Q: What is the target here?

A: A CYTH domain-containing protein from Candidatus Nealsonbacteria. CYTH domains are best known for handling phosphate-rich substrates. The sequence used may be one domain of the full protein.
Target sequence: MAKAFECEIRYSVDDIAEFKKKLEKLNAKHVFDYKFQDFYFRPESKEWDYFKKNLRIRHKEGHSTRILFDKIETKSFNGLEFKRSVFPEGKLLIYSGELDSCRNLLLDLGFKEWLVINKEQGELWELGDLKIALEKIEGLGWTFEMEFKGEDPEKAGKEIEKAVEKLGLDKNCLWSDPISVIYAKANNLI

Q: And the binder that the changes start from?

A: A 64-residue minibinder: a first helix, a long loop region, then a second helix.
Starting binder sequence: MIEPLVELFKSVLDPKSSKEIPKVKKFIIDEDGEEVEENGFTKKEIREALKEAKKELKEEEEEE

Co-folded model of the target and the binder:
């Protein structure tokens, strides 16, 4: 596995058919479909920086369930904010097993579940070096995430900026916060 | 023996930590050359590492 920091930005999708037409015009390639749930956890008794950390159980039917940890920093390029993983692996695996085993482990360790995100439909697309995850999120609607993997945050910013221009995106619809924060704010949980 | 996992959990619990985490040894390459997740650490290793991480962070706070 190559060491490649994940650099990401998310966009609200108002018209899914129109957006897919844009992807096709740019010769983006559909790769595969997916769906899964992320159950987010935090310590019961300590402060938790929702903007910078995610501890989650990722459950995908037909696959082992995983406890994952990641840390995020915000980078800026020409006024465009995006997330960058602190770890070169993106997310770190702590434990893999059955869903109940993962859940009970975190509960026994003093963590509590505070958010569930259900990605009801997901489509991975590729646009040059960018990965585009087009996702329908229960309770939030359609979004997509652009991801660049690489060591250089300036290169990531440049590639994301090019894609913003090529796709004709409205900068007011861009989100640089973690999807957990976006969802939680939309539902008045934080 | 579980020191990298202790540092991982210190990073989980400490809101301001930016320390680099030592490589965790729970990914392997299978017979087919695919990167395969093993079951991660055992539950015992995880419990011990989290307990030690909490202890170390508390000691660091009390020394300030």
């Amino acid at each position: 596995m190559a060491k490649a920091f994940e650099c990401e930005i998310r966009y609200s999708v108002d018209d899914i058919a129109e957006f897919k037409k844009k992807l096709e015009k740019l010769n983006a390639k559909h790769v595969f479909d997916y769906k899964f749930q992320d159950f987010y956890f935090r310590p019961e008794s300590k402060e938790w920086d929702y903007f910078k950390k995610n501890l989650r159980i990722r459950h995908k039917e037909g696959h082992s369930t995983r406890i994952l940890f990641d840390k995020i920093e915000t980078k800026s390029f020409n006024g465009l904010e995006f997330k960058r993983s602190v770890f070169p692996e993106g997310k770190l695996l702590i434990y893999s097993g059955e869903l109940d085993s993962c859940r009970n482990l975190l509960l026994d360790l003093g963590f509590k579940e505070w958010l569930v995100i259900n990605k009801e439909q997901g489509e991975l697309w590729e646009l040059g070096d960018l990965k585009i995850a087009l996702e329908k999120i229960e309770g939030l609607g359609w979004t997509f995430e652009m991801e660049f993997k690489g060591e250089d945050p300036e290169k990531a910013g440049k590639e994301i900026e090019k894609a913003v221009e090529k796709l004709g995106l409205d900068k007011n619809c861009l989100w640089s916060d973690p999807i957990s924060v976006i969802y939680a704010k939309a539902n008045n949980l934080i | 023996m579980i020191e990298p996992l202790v540092e991982l959990f210190k990073s989980v619990l400490d809101p301001k930590s930016s320390k680099e985490i030592p490589k965790v040894k729970k990914f392997i390459i299978d017979e087919d050359g695919e990167e395969v997740e093993e079951n991660g650490f055992t539950k015992k290793e995880i419990r011990e590492a989290l307990k030690e991480a909490k202890k170390e962070l508390k000691e660091e706070e009390e020394e300030e």

Q: Where on the target does it sit?

A: On a greasy patch edged with charge. Target strands supply L68, F69, L92, I94, Y95 and F111, and a helix adds L105 and L109. Around them lie the target's lysines K46, K53 and K71, and its R66. The binder's first helix covers F69, I94 and F111, while its second helix rests on Y95, L105 and L109. All of this, structures and binding effects alike, is computed and plausible, but none of it has been measured.

Q: Round one is F41L, in the loop just before the binder's second helix. What happens?

A: The change is predicted to impair binding, so the starting design remains the current lead. F41 pairs backbone to backbone with target I94. With L41 the binder can't be placed reliably, so its new contacts are unknown. Leucine keeps the greasiness but loses the flat aromatic ring, which may be what matters.

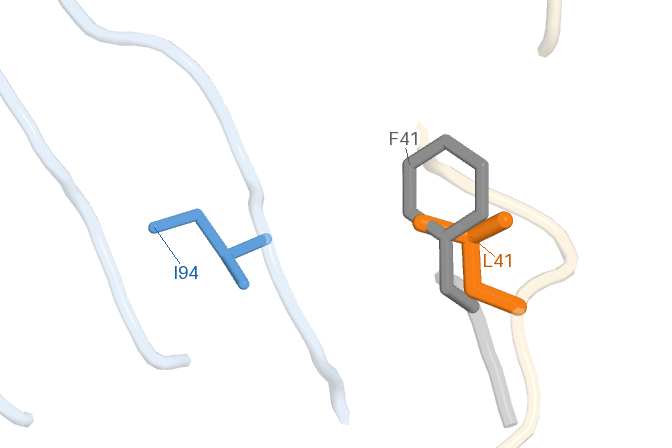
Close-up of F41L beside target I94, with the old side chain in gray, the new one in orange and the target residue in blue. In every panel, a dashed line is a polar contact in that particular model; the description keeps to bonds found in a majority of the models.

Q: Next, F9I, on the first helix?

A: The predicted effect is negative, and F9 stays. This phenylalanine only grazes target I94, so little direct contact is at stake. The model gives no trustworthy placement for I9. One possible reason is that isoleucine is smaller and fills less space than the ring.

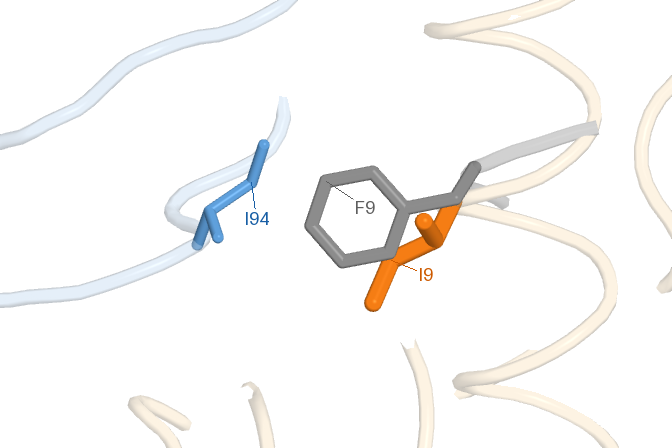
Close-up of F9I, with target I94 drawn.

Q: What about V12T, also on the first helix?

A: Predicted affinity is lower, and the lead is unchanged. V12 nestles among the target's W48, F69 and F111, and its backbone hydrogen-bonds to K53. Threonine is nearly the same size but carries a hydroxyl, which probably suits such greasy surroundings less well. No dependable pose shows where T12 would go.

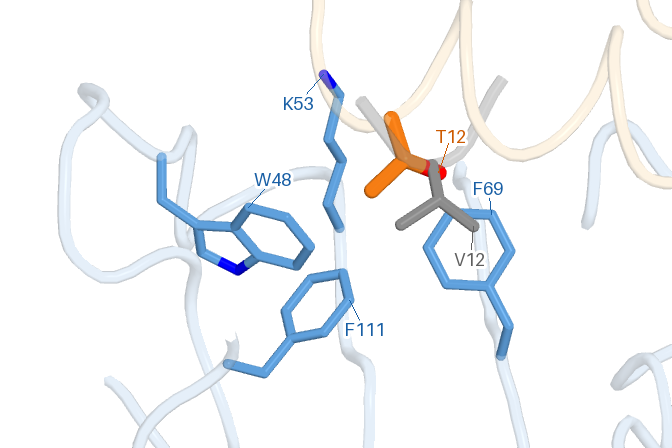
Close-up of V12T, with target W48, K53, F69 and F111 drawn.

Q: N39Y puts a large ring in the loop ahead of the second helix. Does it help?

A: No: the variant is expected to be a weaker binder, and N39 is kept. The asparagine makes only light contact with the target's Y95 and S96. Tyrosine is much bulkier, and may be hard to fit there, but its pose is too uncertain to confirm that.

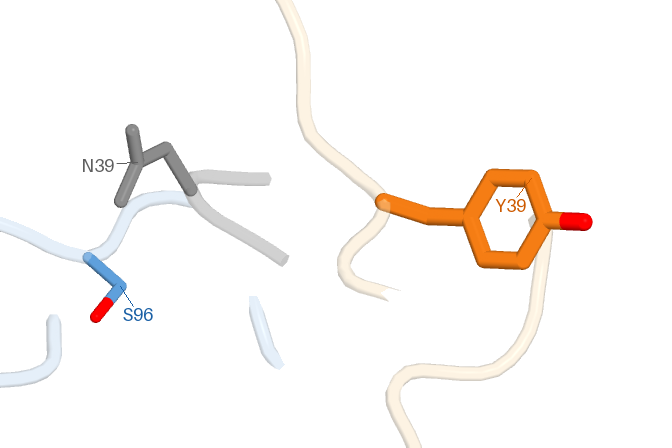
Close-up of N39Y, the variant laid onto the earlier design's pose, with target S96 drawn.

Q: R47N is on the second helix. How does it fare?

A: The modelled interface deteriorates, so R47 remains. The arginine forms a salt bridge with target D108 and lies against L109. Asparagine is neutral and much shorter, so it can't make that salt bridge and probably reaches less of the surface. Again, the new arrangement can't be read with confidence.

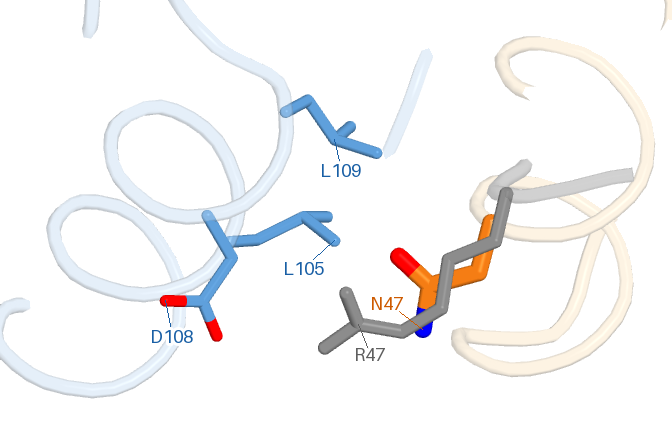
Close-up of R47N, with target L105, D108 and L109 drawn.

Q: And L50F, one turn further along that helix?

A: This one is predicted to improve binding, and it becomes the current lead. L50 touches only target L109, whereas F50 covers both L109 and F111. The larger aromatic side chain likely makes better use of this greasy patch. The neighbouring R47 also picks up contact with target L105.

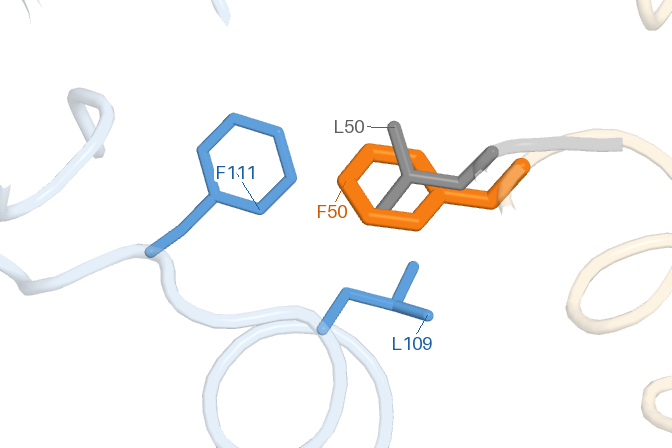
Close-up of L50F, with target L109 and F111 drawn.

Q: With F50 in place, S11D adds a negative charge facing the target's lysines. What is the outcome?

A: Predicted affinity is lower, and S11 stays. That is instructive, because D11 does gain a salt bridge with target K71, where the serine has a hydrogen bond, and the backbone bond to K53 survives. Meanwhile the binder's L8 loses its contact with target L92. Perhaps the new charge doesn't repay that lost greasy contact, though the contacts don't settle it.

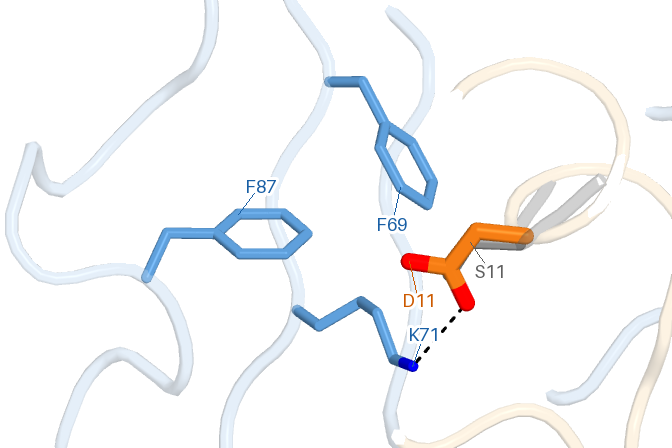
Close-up of S11D, with target F69, K71 and F87 drawn.

Q: L13M, at the end of the first helix, trades one greasy side chain for another. Does it matter?

A: It does: the change is expected to give a weaker binder, and the lead holds. L13 sits against target K46 and F111. M13 keeps only faint contact with K46 and K53 and leaves F111 altogether. Methionine is more flexible, which may make it a poorer fit. The binder's I21 also loses its hold on L92.

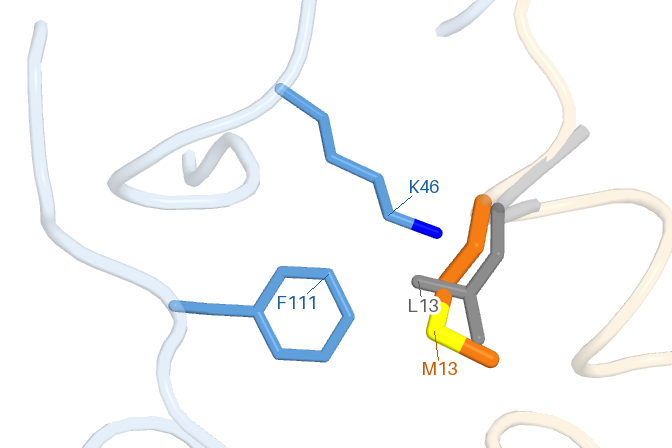
Close-up of L13M, with target K46 and F111 drawn.

Q: Then F27Y, in the long loop?

A: Predicted binding is essentially unchanged, so F27 is retained. Neither F27 nor Y27 has a steady target contact in this comparison. The two differ by one hydroxyl, and a side chain that touches little would be expected to change little. The pose does shift, and I21 loses its contact with target L92, with no clear net effect.

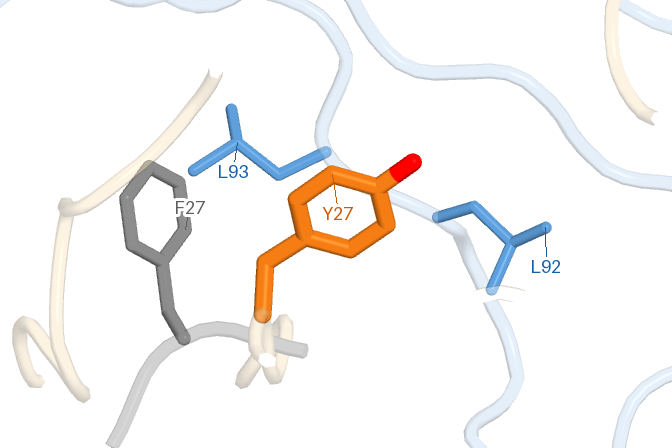
Close-up of F27Y, the old binder laid onto the new pose, with target L92 and L93 drawn.

Q: The next round pairs two loop changes, V24I + N39S. What do they do together?

A: The pair leaves predicted affinity about where it was, and neither change is carried forward. I24 now brushes target L93, which V24 doesn't reach steadily. S39 settles against L93 and hydrogen-bonds to the backbone of I94. Those look like gains, but the whole pose moves, and the contacts don't say what offsets them.

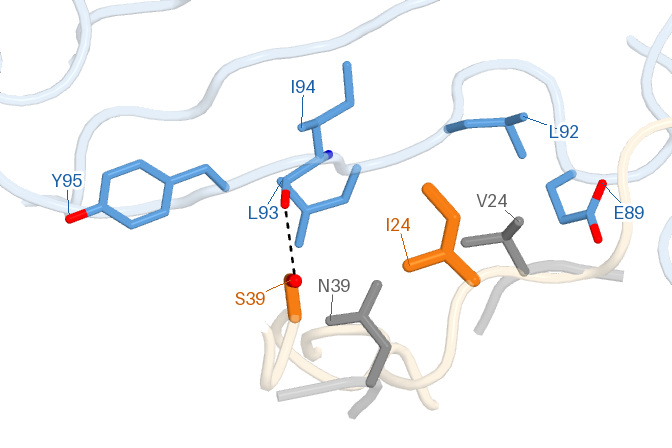
Close-up of V24I + N39S, with target E89, L92, L93, I94 and Y95 drawn.

Q: Another pair: E35D in the loop and R47Q on the second helix. The first keeps its charge, the second loses it. Result?

A: The modelled interface improves by a large margin, and the double variant is the new current lead. D35 forms a salt bridge with target R66, where E35 has no steady contact. Q47 gives up the salt bridge with D108 and only skims L105 and L109. Elsewhere, S11 gains contact with F69, and F27 gains contact with L92 and a backbone pairing with L93. The new D35 salt bridge may contribute, but the two changes come together, so neither can be given the credit.

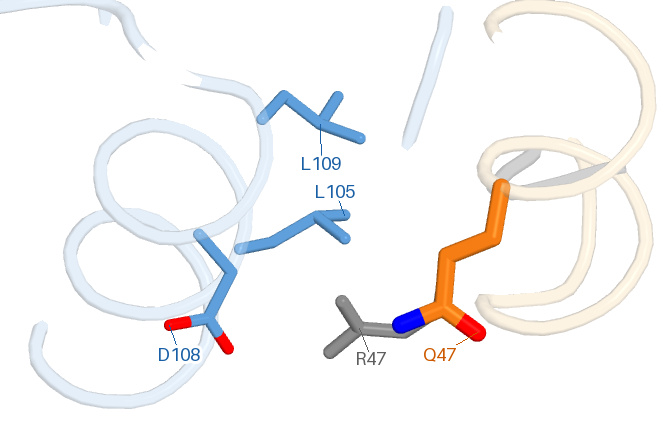
Close-up of R47Q, from the round that also has E35D, with target L105, D108 and L109 drawn.

Q: Now K43I, at the start of the second helix?

A: The predicted effect is strongly negative, and K43 stays. The lysine lies along target Y95 and hydrogen-bonds to S101. I43 keeps Y95 and adds L105, yet it can't make that hydrogen bond, and this loss is a likely part of the cost. A new salt bridge between the binder's D32 and target K131 doesn't rescue the result.

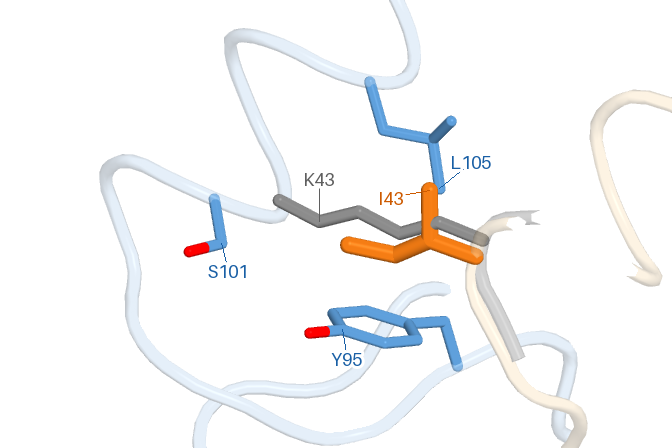
Close-up of K43I, with target Y95, S101 and L105 drawn.

Q: P4F + D32L adds two greasy side chains, one on the first helix and one in the loop. How does that go?

A: Predicted affinity is far lower, and the lead is unchanged. F4 finds no steady target contact. L32 does, against the target's own F32 and Y34, but the pose shifts, and S11 loses F69 while I21 and F27 both lose L92. The new greasy contact seems to come at the expense of the original ones. Which change is responsible can't be separated.

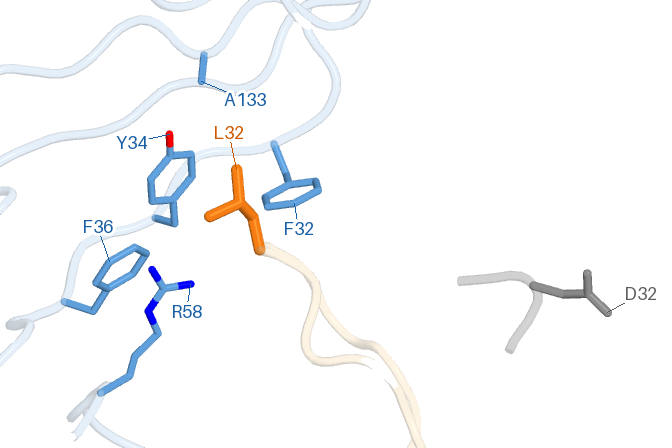
Close-up of D32L, from the round that also has P4F, the old binder laid onto the new pose, with target F32, Y34, F36, R58 and A133 drawn.

Q: And I28V + D35L, both in the loop region?

A: This pair is expected to be a much weaker binder, so I28 and D35 are kept. L35 has no charge to offer target R66, and the salt bridge goes. V28 loses the light touch I28 has on L93. The pose shifts, F27 loses its backbone pairing with L93, S11 leaves F69 and I29 leaves L68. Losing the charge at 35 is a plausible cause, but the paired change leaves that unproven.

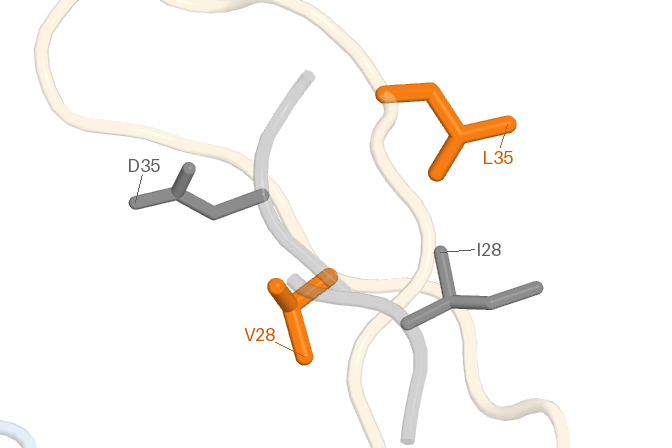
Close-up of I28V + D35L, the old binder laid onto the new pose, with no target residue near enough to be drawn.

Q: N39I returns to position 39 with a greasy side chain. What does it do?

A: It is predicted to impair binding, and N39 stays. I39 loses even the slight contact N39 has with target L93. I29 gains L93, but I21 loses L92 and the D35 salt bridge with R66 disappears. Swapping a polar side chain for a greasy one that finds no partner probably doesn't pay here.

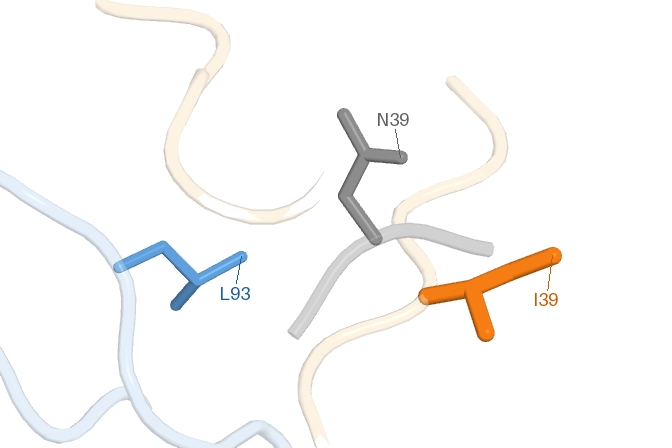
Close-up of N39I, with target L93 drawn.

Q: So which design is best overall?

A: The one carrying L50F + E35D + R47Q, predicted to bind far better than the starting design.
Final binder sequence: MIEPLVELFKSVLDPKSSKEIPKVKKFIIDEDGEDVEENGFTKKEIQEAFKEAKKELKEEEEEE

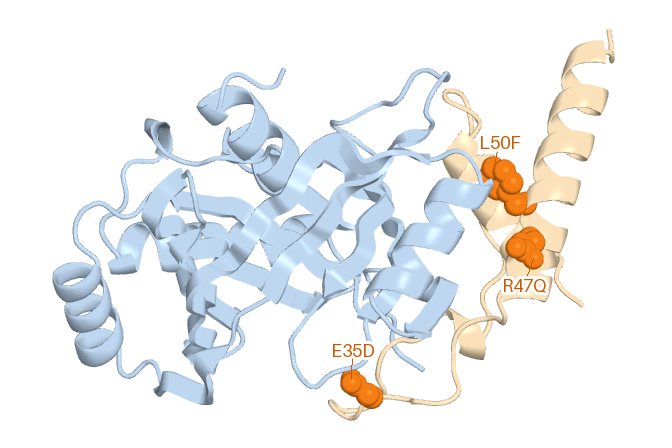
The whole final complex, target in pale blue and binder in pale orange, with the side chains that differ from the start shown as orange spheres.

Q: What does this target want from a binder?

A: The predictions favor a greasy core with well-placed polar contacts around it. On the first helix, L8, V12 and L13 cover the target's F69, I94, F111 and neighbours. At 12 a polar threonine is disfavored, and at 13 even methionine is. S11 should stay small and uncharged, since aspartate does worse despite its salt bridge to K71.

On the second helix, I46 sits among I94, Y95 and L105, though no change tests it. Position 50 favors a large aromatic side chain over L109 and F111. Position 43 favors lysine, which can reach both Y95 and S101; isoleucine there is costly.

In the loops, F41 is preferred to leucine beside I94. Position 39 tolerates asparagine, and serine when paired with V24I, but not tyrosine or isoleucine. Aspartate at 35 looks well matched to target R66, though both changes there come with partners. Position 47 is less clear: asparagine does worse than arginine, while glutamine appears only alongside E35D, so its own effect is unknown.

What to avoid is adding grease or charge for the sake of one new contact. Several changes here gain a contact and are still predicted to bind worse, often as contacts elsewhere, such as I21 on L92, are lost.